Side-chain changes in a minibinder against a bacterial nucleotidyltransferase

Target, a probable bacterial nicotinate-nucleotide adenylyltransferase: MRIGVYGGSFNPPHAGHALVAAWLRWTDRVDEVWLMPAFGHPFDKVNAPFDVRLALCEAVASSVGAWVKVCSVERDLPAPSYTIHTLDHLARAHPAHAFRLGVGADVLPETPKWRAWDRILADYDPIVVGRAGWPTPEGAVDFPGISSTEIRRRAAAGEPIDALVIAATRDRIQAIYGSGPESVT

Starting binder, 65 residues: MTEEEKQREENIKAAVDLIQLFGKSPELFTVENVKKLGATESQLKFLAEFFKDSPILKGEKKVLE

Computed backbone of the complex, before any changes:
Amino acid sequence: MRIGVYGGSFNPPHAGHALVAAWLRWTDRVDEVWLMPAFGHPFDKVNAPFDVRLALCEAVASSVGAWVKVCSVERDLPAPSYTIHTLDHLARAHPAHAFRLGVGADVLPETPKWRAWDRILADYDPIVVGRAGWPTPEGAVDFPGISSTEIRRRAAAGEPIDALVIAATRDRIQAIYGSGPESVT
Amino acid sequence: MTEEEKQREENIKAAVDLIQLFGKSPELFTVENVKKLGATESQLKFLAEFFKDSPILKGEKKVLE
């Protein structure tokens, strides 16, 4: 199968991630989309714990469709997680799949600095995801500028987040981020 | 937040609700069915922005399977 690997912190995952997943699948770029939460140190106070972010991604996948999967592989790899190492691992583990990397337009300026970016281009043929506020690459579509940072800010301020998240995740996101540091579990 | 940003958030919510509704039966995600569900012209334009090169809003089942 053609698999789009869509990496990110997912802290939390949001409506923008769901739109991108649907775009990748329903414009015939991939057969499945794999949401791949970044793994971090267990005491990283910037991100919610990996298992919390993983569970939120599972709720997004269950809500969107059977063609969305959650990939926890970065937890099983040596830190720091290099994208090329993760993609090579997935390709070895799944020889019947062809992997393409989903990359946001907001990340593109930094990608030449990534380990083995030339190999990622050659072997994993990145799919660029447009983002409002950034130049739209050729062949990409601009997605709304939804950010996990704005969602966390609204949750902490008691502002509504319904328009920015998947309905199945709203109450959990509010509980996780809604009272600042003490609400992070 | 501008009126444009507010409208875009409303269109995002509507699009995500439709994606969830049709996620298990994508062959039903057509302009005809979306209109029957009460989608506004603004919402249809927003959906077309993301799926303009896809047959999904045209009702082509083969591409979605």

The target site included a largely nonpolar helical surface (Ala15, Leu19, Ala22, Trp23, Trp26), the loop from Val141 to Ile146, and a patch around Arg154, Ala163 and Leu164. All structures and binding effects described here were computed, and none is an experimental finding. Each trial was compared with the template, meaning the best design up to that point.

Trial 1 made the changes I19F+F51Q. Binder Ile19 (helix 1) had touched target Leu19, Ala22 and Trp26, and Phe51 (helix 3) target Ala22, Trp23 and Trp26. Bearing these substitutions, the binder was predicted to bind far less strongly. No reliable pose emerged. Crowding at position 19 or lost nonpolar packing at 51 could have been responsible.

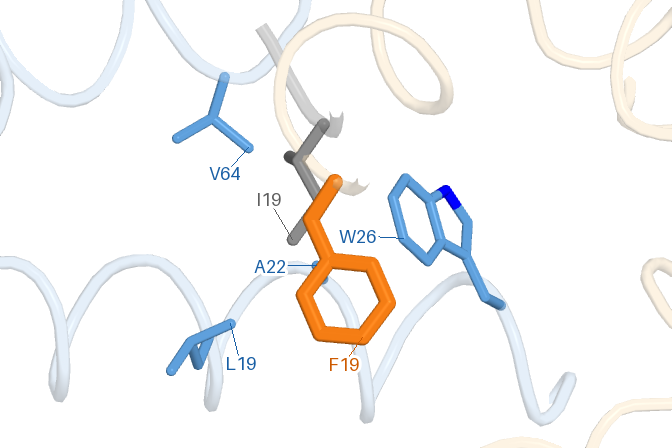
I19F near target Leu19, Ala22 and Trp26, with the old side chain gray, the new one orange and target residues blue. Each close-up shows one of several predicted models, with close polar atoms joined by dashes; the text follows the consensus of the predictions, so the two can differ.

Trial 2 tested E9Y in helix 1, where Glu9 formed a salt bridge with target Arg154 and touched Ala163 and Leu164. The variant was predicted to be a worse binder than the template. Tyr9 lay against target Ile146 and Leu164, which apparently did not make up for the lost charge pair. Backbone hydrogen bonds from binder Phe50 and Leu64 also disappeared.

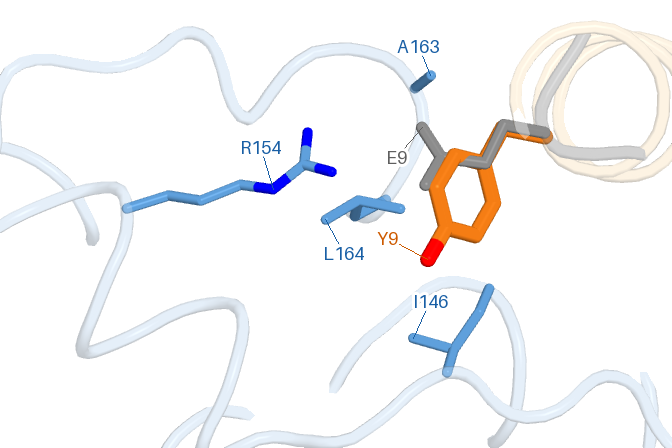
E9Y among target Ile146, Arg154, Ala163 and Leu164.

Trial 3 combined I19Y+F51L+I56A. Binder Ile19, Phe51 and the loop residue Ile56 had all rested on target Trp26. Against the template, the computed result was much worse. The complex could not be modelled with confidence, perhaps because a bulkier residue and two smaller ones no longer fitted around the tryptophan.

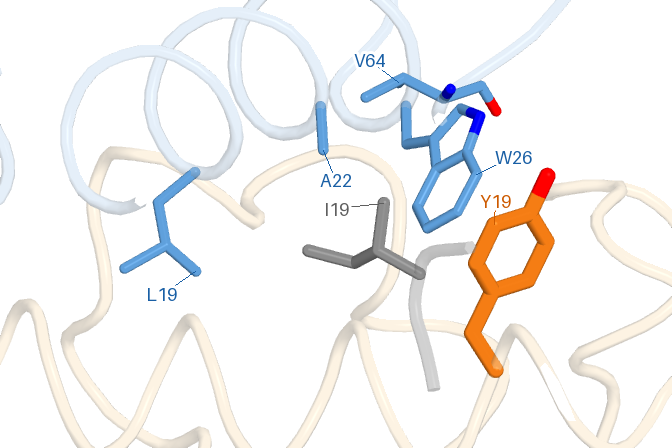
I19Y near target Leu19, Ala22 and Trp26, with the variant laid onto the earlier design's pose.

Trial 4 introduced P26H+F51M, replacing a loop proline and the helix 3 phenylalanine that both met target Trp26. According to the prediction, the pair made the binder far worse at holding the target. Its placement became uncertain. Histidine may have loosened the loop, or flexible methionine may have substituted poorly for a flat ring.

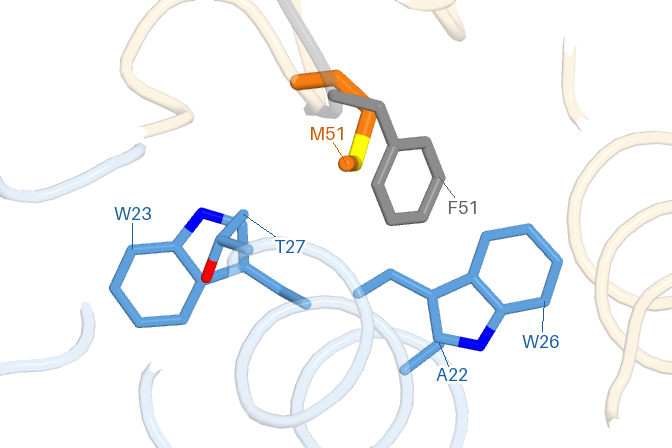
F51M beside target Ala22, Trp23, Trp26 and Thr27.

Trial 5 tested L64V in helix 4, where Leu64 made a backbone hydrogen bond to target Arg25. With this substitution, predicted binding strength was essentially unchanged, and the template was kept. Val64 had no lasting target contact, suggesting that the bond was dispensable.

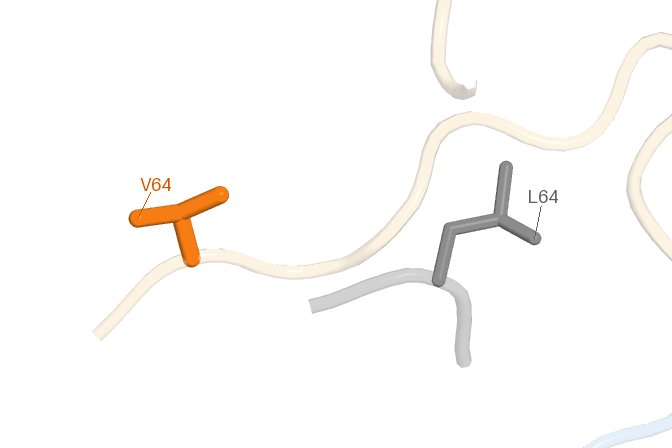
L64V, with the old binder laid onto the new pose and no target residue close enough to draw.

Trial 6 paired F46E+F51W in helix 3. Phe46 had lain against target Pro144, and Phe51 against target Ala22, Trp23 and Trp26. The variant was modelled as a far poorer binder than the template. It had no dependable pose, possibly owing to a charge on nonpolar surface, an oversized ring, or both.

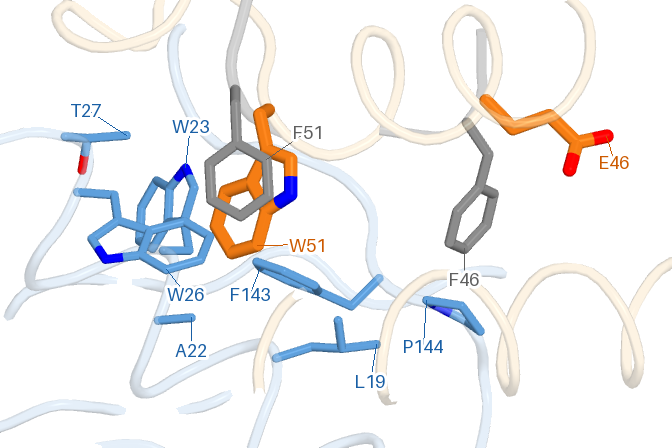
F46E+F51W with target Leu19, Trp23, Trp26, Phe143 and Pro144.

Trial 7 combined E9A+F29Y+E65Q. Binder Glu9 had paired with target Arg154, loop residue Phe29 had touched target Trp26, and terminal Glu65 had only grazed target Arg25. The computed comparison went heavily against the variant. No convincing complex formed. Alanine cannot make the salt bridge, but its effect could not be separated from the other changes.

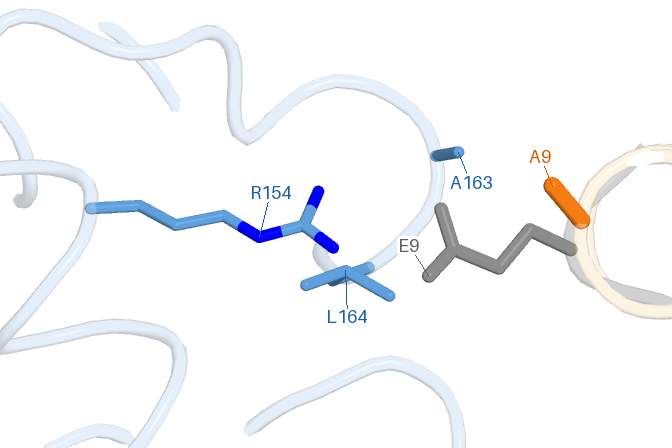
E9A near target Arg154, Ala163 and Leu164.

Trial 8 examined F46E alone, replacing the ring that met target Pro144. The prediction was that this made the binder worse at holding the target. The pose was again uncertain, and a carboxylate was probably a poor partner for proline. The loss was smaller than in trial 6, implying that F51W had added to it.

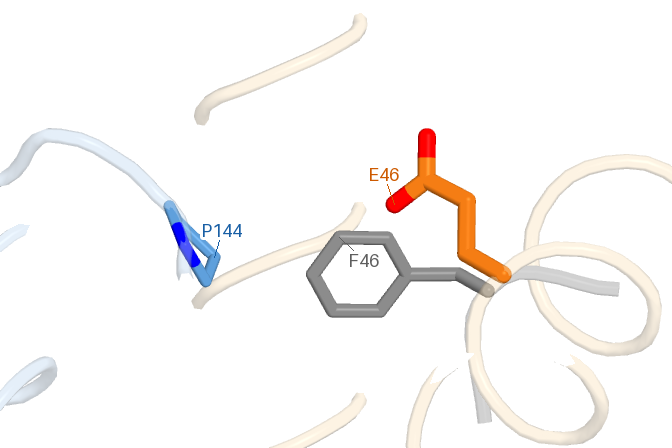
F46E beside target Pro144.

Trial 9 tried F46I at the same contact with target Pro144. Carrying isoleucine, the binder was expected to bind far less strongly. It could not be placed reliably. Nonpolar character alone thus seemed insufficient, and both replacements pointed to a need for the flat ring, although why isoleucine fared worse than glutamate was unexplained.

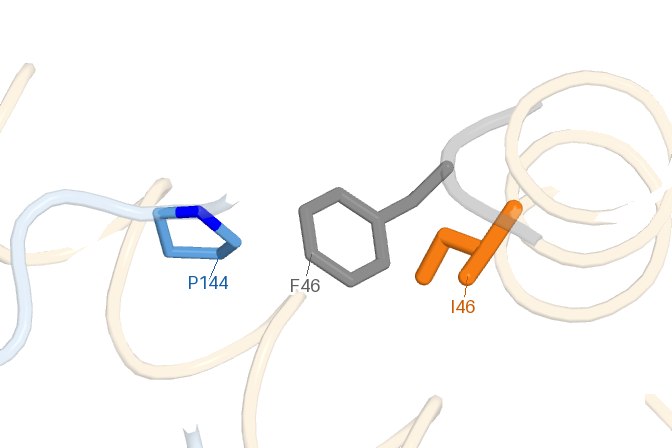
F46I beside target Pro144.

Trial 10 made E9D+E49R. Binder Glu9 had bridged to target Arg154, while Glu49 in helix 3 had brushed target Val141. The variant was predicted to be about as good a binder as the template, which was retained. Asp9 kept the salt bridge but left target Leu164, and Arg49 hydrogen-bonded to the backbone of target Asp142. Binder Arg8, however, came close to the like-charged target Arg154, so gains and losses may have cancelled.

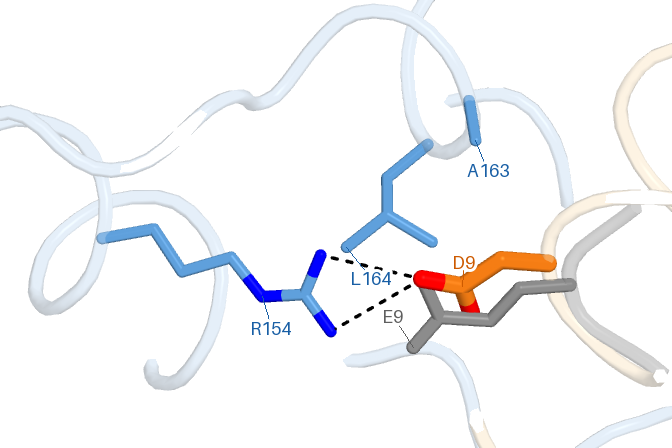
E9D near target Arg154, Ala163 and Leu164.

Trial 11 tested E49K, again replacing the glutamate that skimmed target Val141. Relative to the template, the computed result was better, and the variant became the new template. Lys49 lightly touched target Val141 and Asp142, while the Leu64 backbone bond to target Arg25 was lost. A positive charge probably suited the neighbourhood of Asp142 better than a negative one, though no salt bridge appeared.

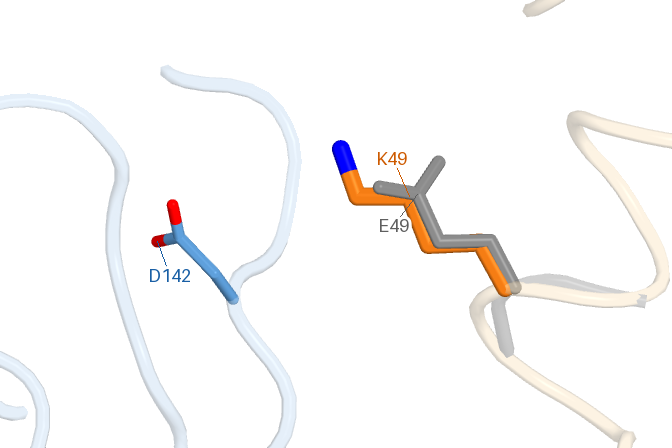
E49K near target Asp142.

Trial 12 introduced F22H+F50L. Phe22 in helix 1 had grazed target Trp26, and Phe50 in helix 3 had covered target Val141, Phe143 and Pro144. According to the prediction, these changes left the binder much worse at holding the target. His22 settled against Trp26, but Leu50 missed Pro144, and binder Gly23 lost its backbone bond to target Trp67. Poorer coverage of the loop was a plausible cause, although neither change was isolated.

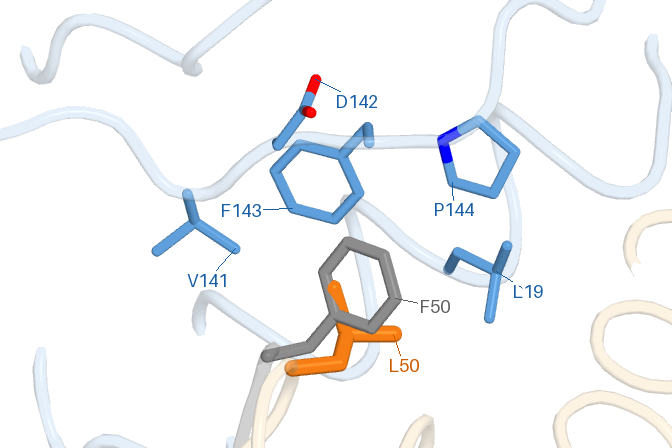
F50L among target Leu19, Val141, Phe143 and Pro144.

Trial 13 combined L18F+Q20E+F22Y in helix 1. Leu18 had made no steady target contact, Gln20 had touched target Ser63 and Ile166, and Phe22 had skimmed target Trp26. Bearing these substitutions, the binder was predicted to bind more strongly, and all were carried forward. The new residues had the same contacts as the old, and binder Ile19 additionally reached target Val64. The contacts did little to explain the gain.

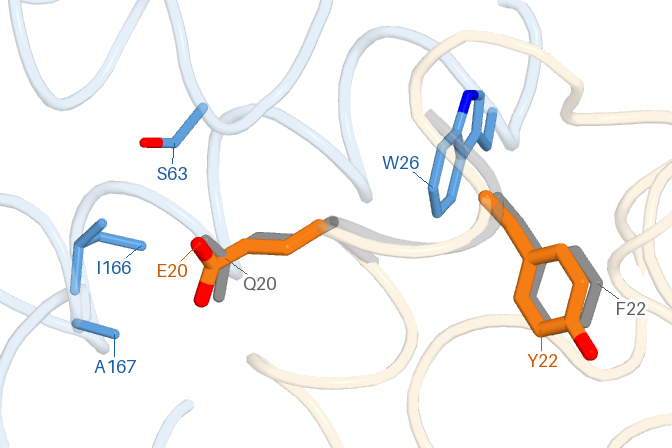
Q20E+F22Y with target Trp26, Ser63, Ile166 and Ala167.

Trial 14 made R8E+I12L, also in helix 1. Arg8 had brushed target Pro144 and Gly145, and Ile12 had rested on target Pro144 and Ile146. The variant was modelled as a better binder than the template and replaced it. Glu8 lay against Pro144, while Leu12 kept Ile146 and reached target Ala15 and Leu19. Binder Phe50 lost target Pro144, and Ile19 lost target Val64. Better nonpolar packing at position 12, or removal of a positive charge near target Arg154, could account for the gain.

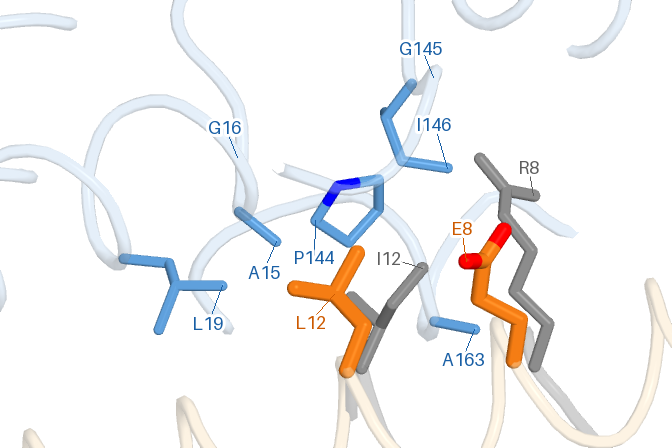
R8E+I12L with target Ala15, Leu19, Pro144 and Ile146.

Trial 15 tested E60F in helix 4, where Glu60 had no persistent target contact. The computed comparison favored the variant, which became the template. Phe60 also stayed clear of the target, but binder Pro55 now met target Thr27 and Asp28, and Gly23 hydrogen-bonded through the backbone to target Trp67. The effect was presumably indirect, perhaps through repositioning of the neighbouring loop.

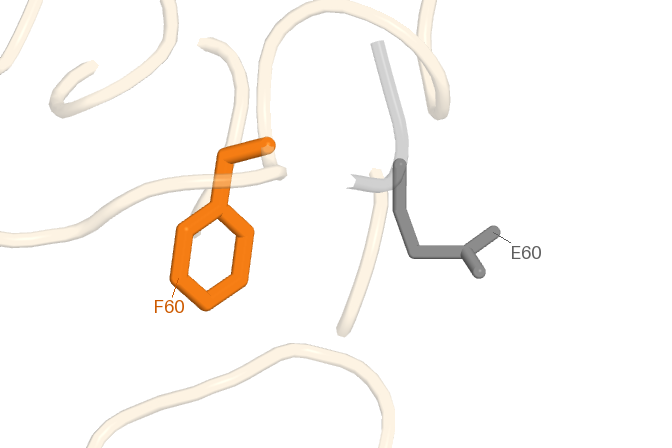
E60F, with the old binder laid onto the new pose and no target residue near enough to draw.

Trial 16 tried E20N, shortening the binder side chain that touched target Ser63 and Ile166. By the prediction, this made the binder no better or worse at holding the target, and it was not adopted. Asn20 kept only Ser63, suggesting that neither the charge nor the Ile166 contact was essential.

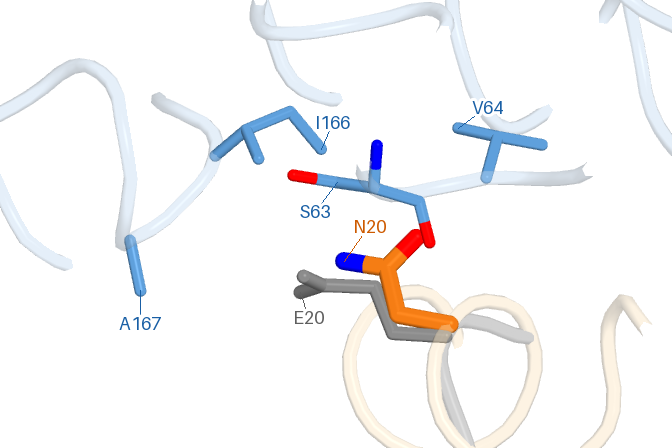
E20N near target Ser63, Val64, Ile166 and Ala167.

The best design came from trial 15 and carried R8E+I12L+L18F+Q20E+F22Y+E49K+E60F. It was predicted to bind far better than the starting binder, with a confidently modelled interface.

Final binder: MTEEEKQEEENLKAAVDFIELYGKSPELFTVENVKKLGATESQLKFLAKFFKDSPILKGFKKVLE

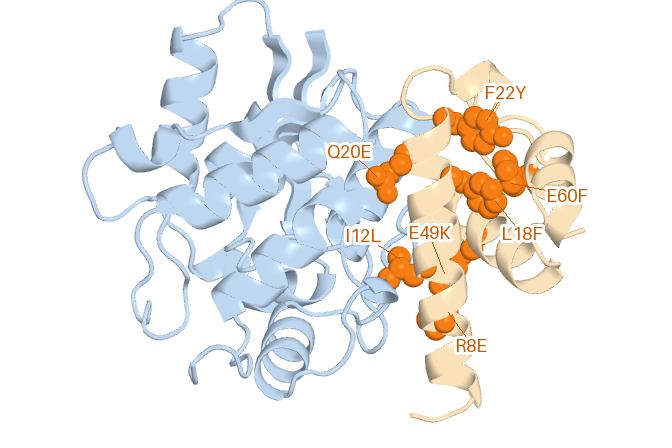
The final complex, with the target pale blue, the binder pale orange and side chains that differ from the start as orange spheres.

Overall, the predictions favored close-fitting nonpolar side chains over target Leu19, Ala22, Trp23 and Trp26, supplied by binder Ile19 and Phe51 with support from Pro26, Phe29 and Ile56. They also favored keeping binder Phe46 and Phe50 against the target loop from Val141 to Pro144. Variants that replaced any of these residues were all predicted to lose binding, though only Phe46 was changed alone.

Around that core, the predictions favored an acidic binder residue at position 9 facing target Arg154, lysine at 49 near target Asp142, leucine at 12 together with glutamate at 8, and phenylalanine at 60 outside the interface. Position 20 tolerated different polar side chains, and position 64 accepted valine. The changes to avoid, on this computed evidence, were giving up the salt bridge, replacing the aromatic residues of helix 3, and reshaping the close packing around target Trp26.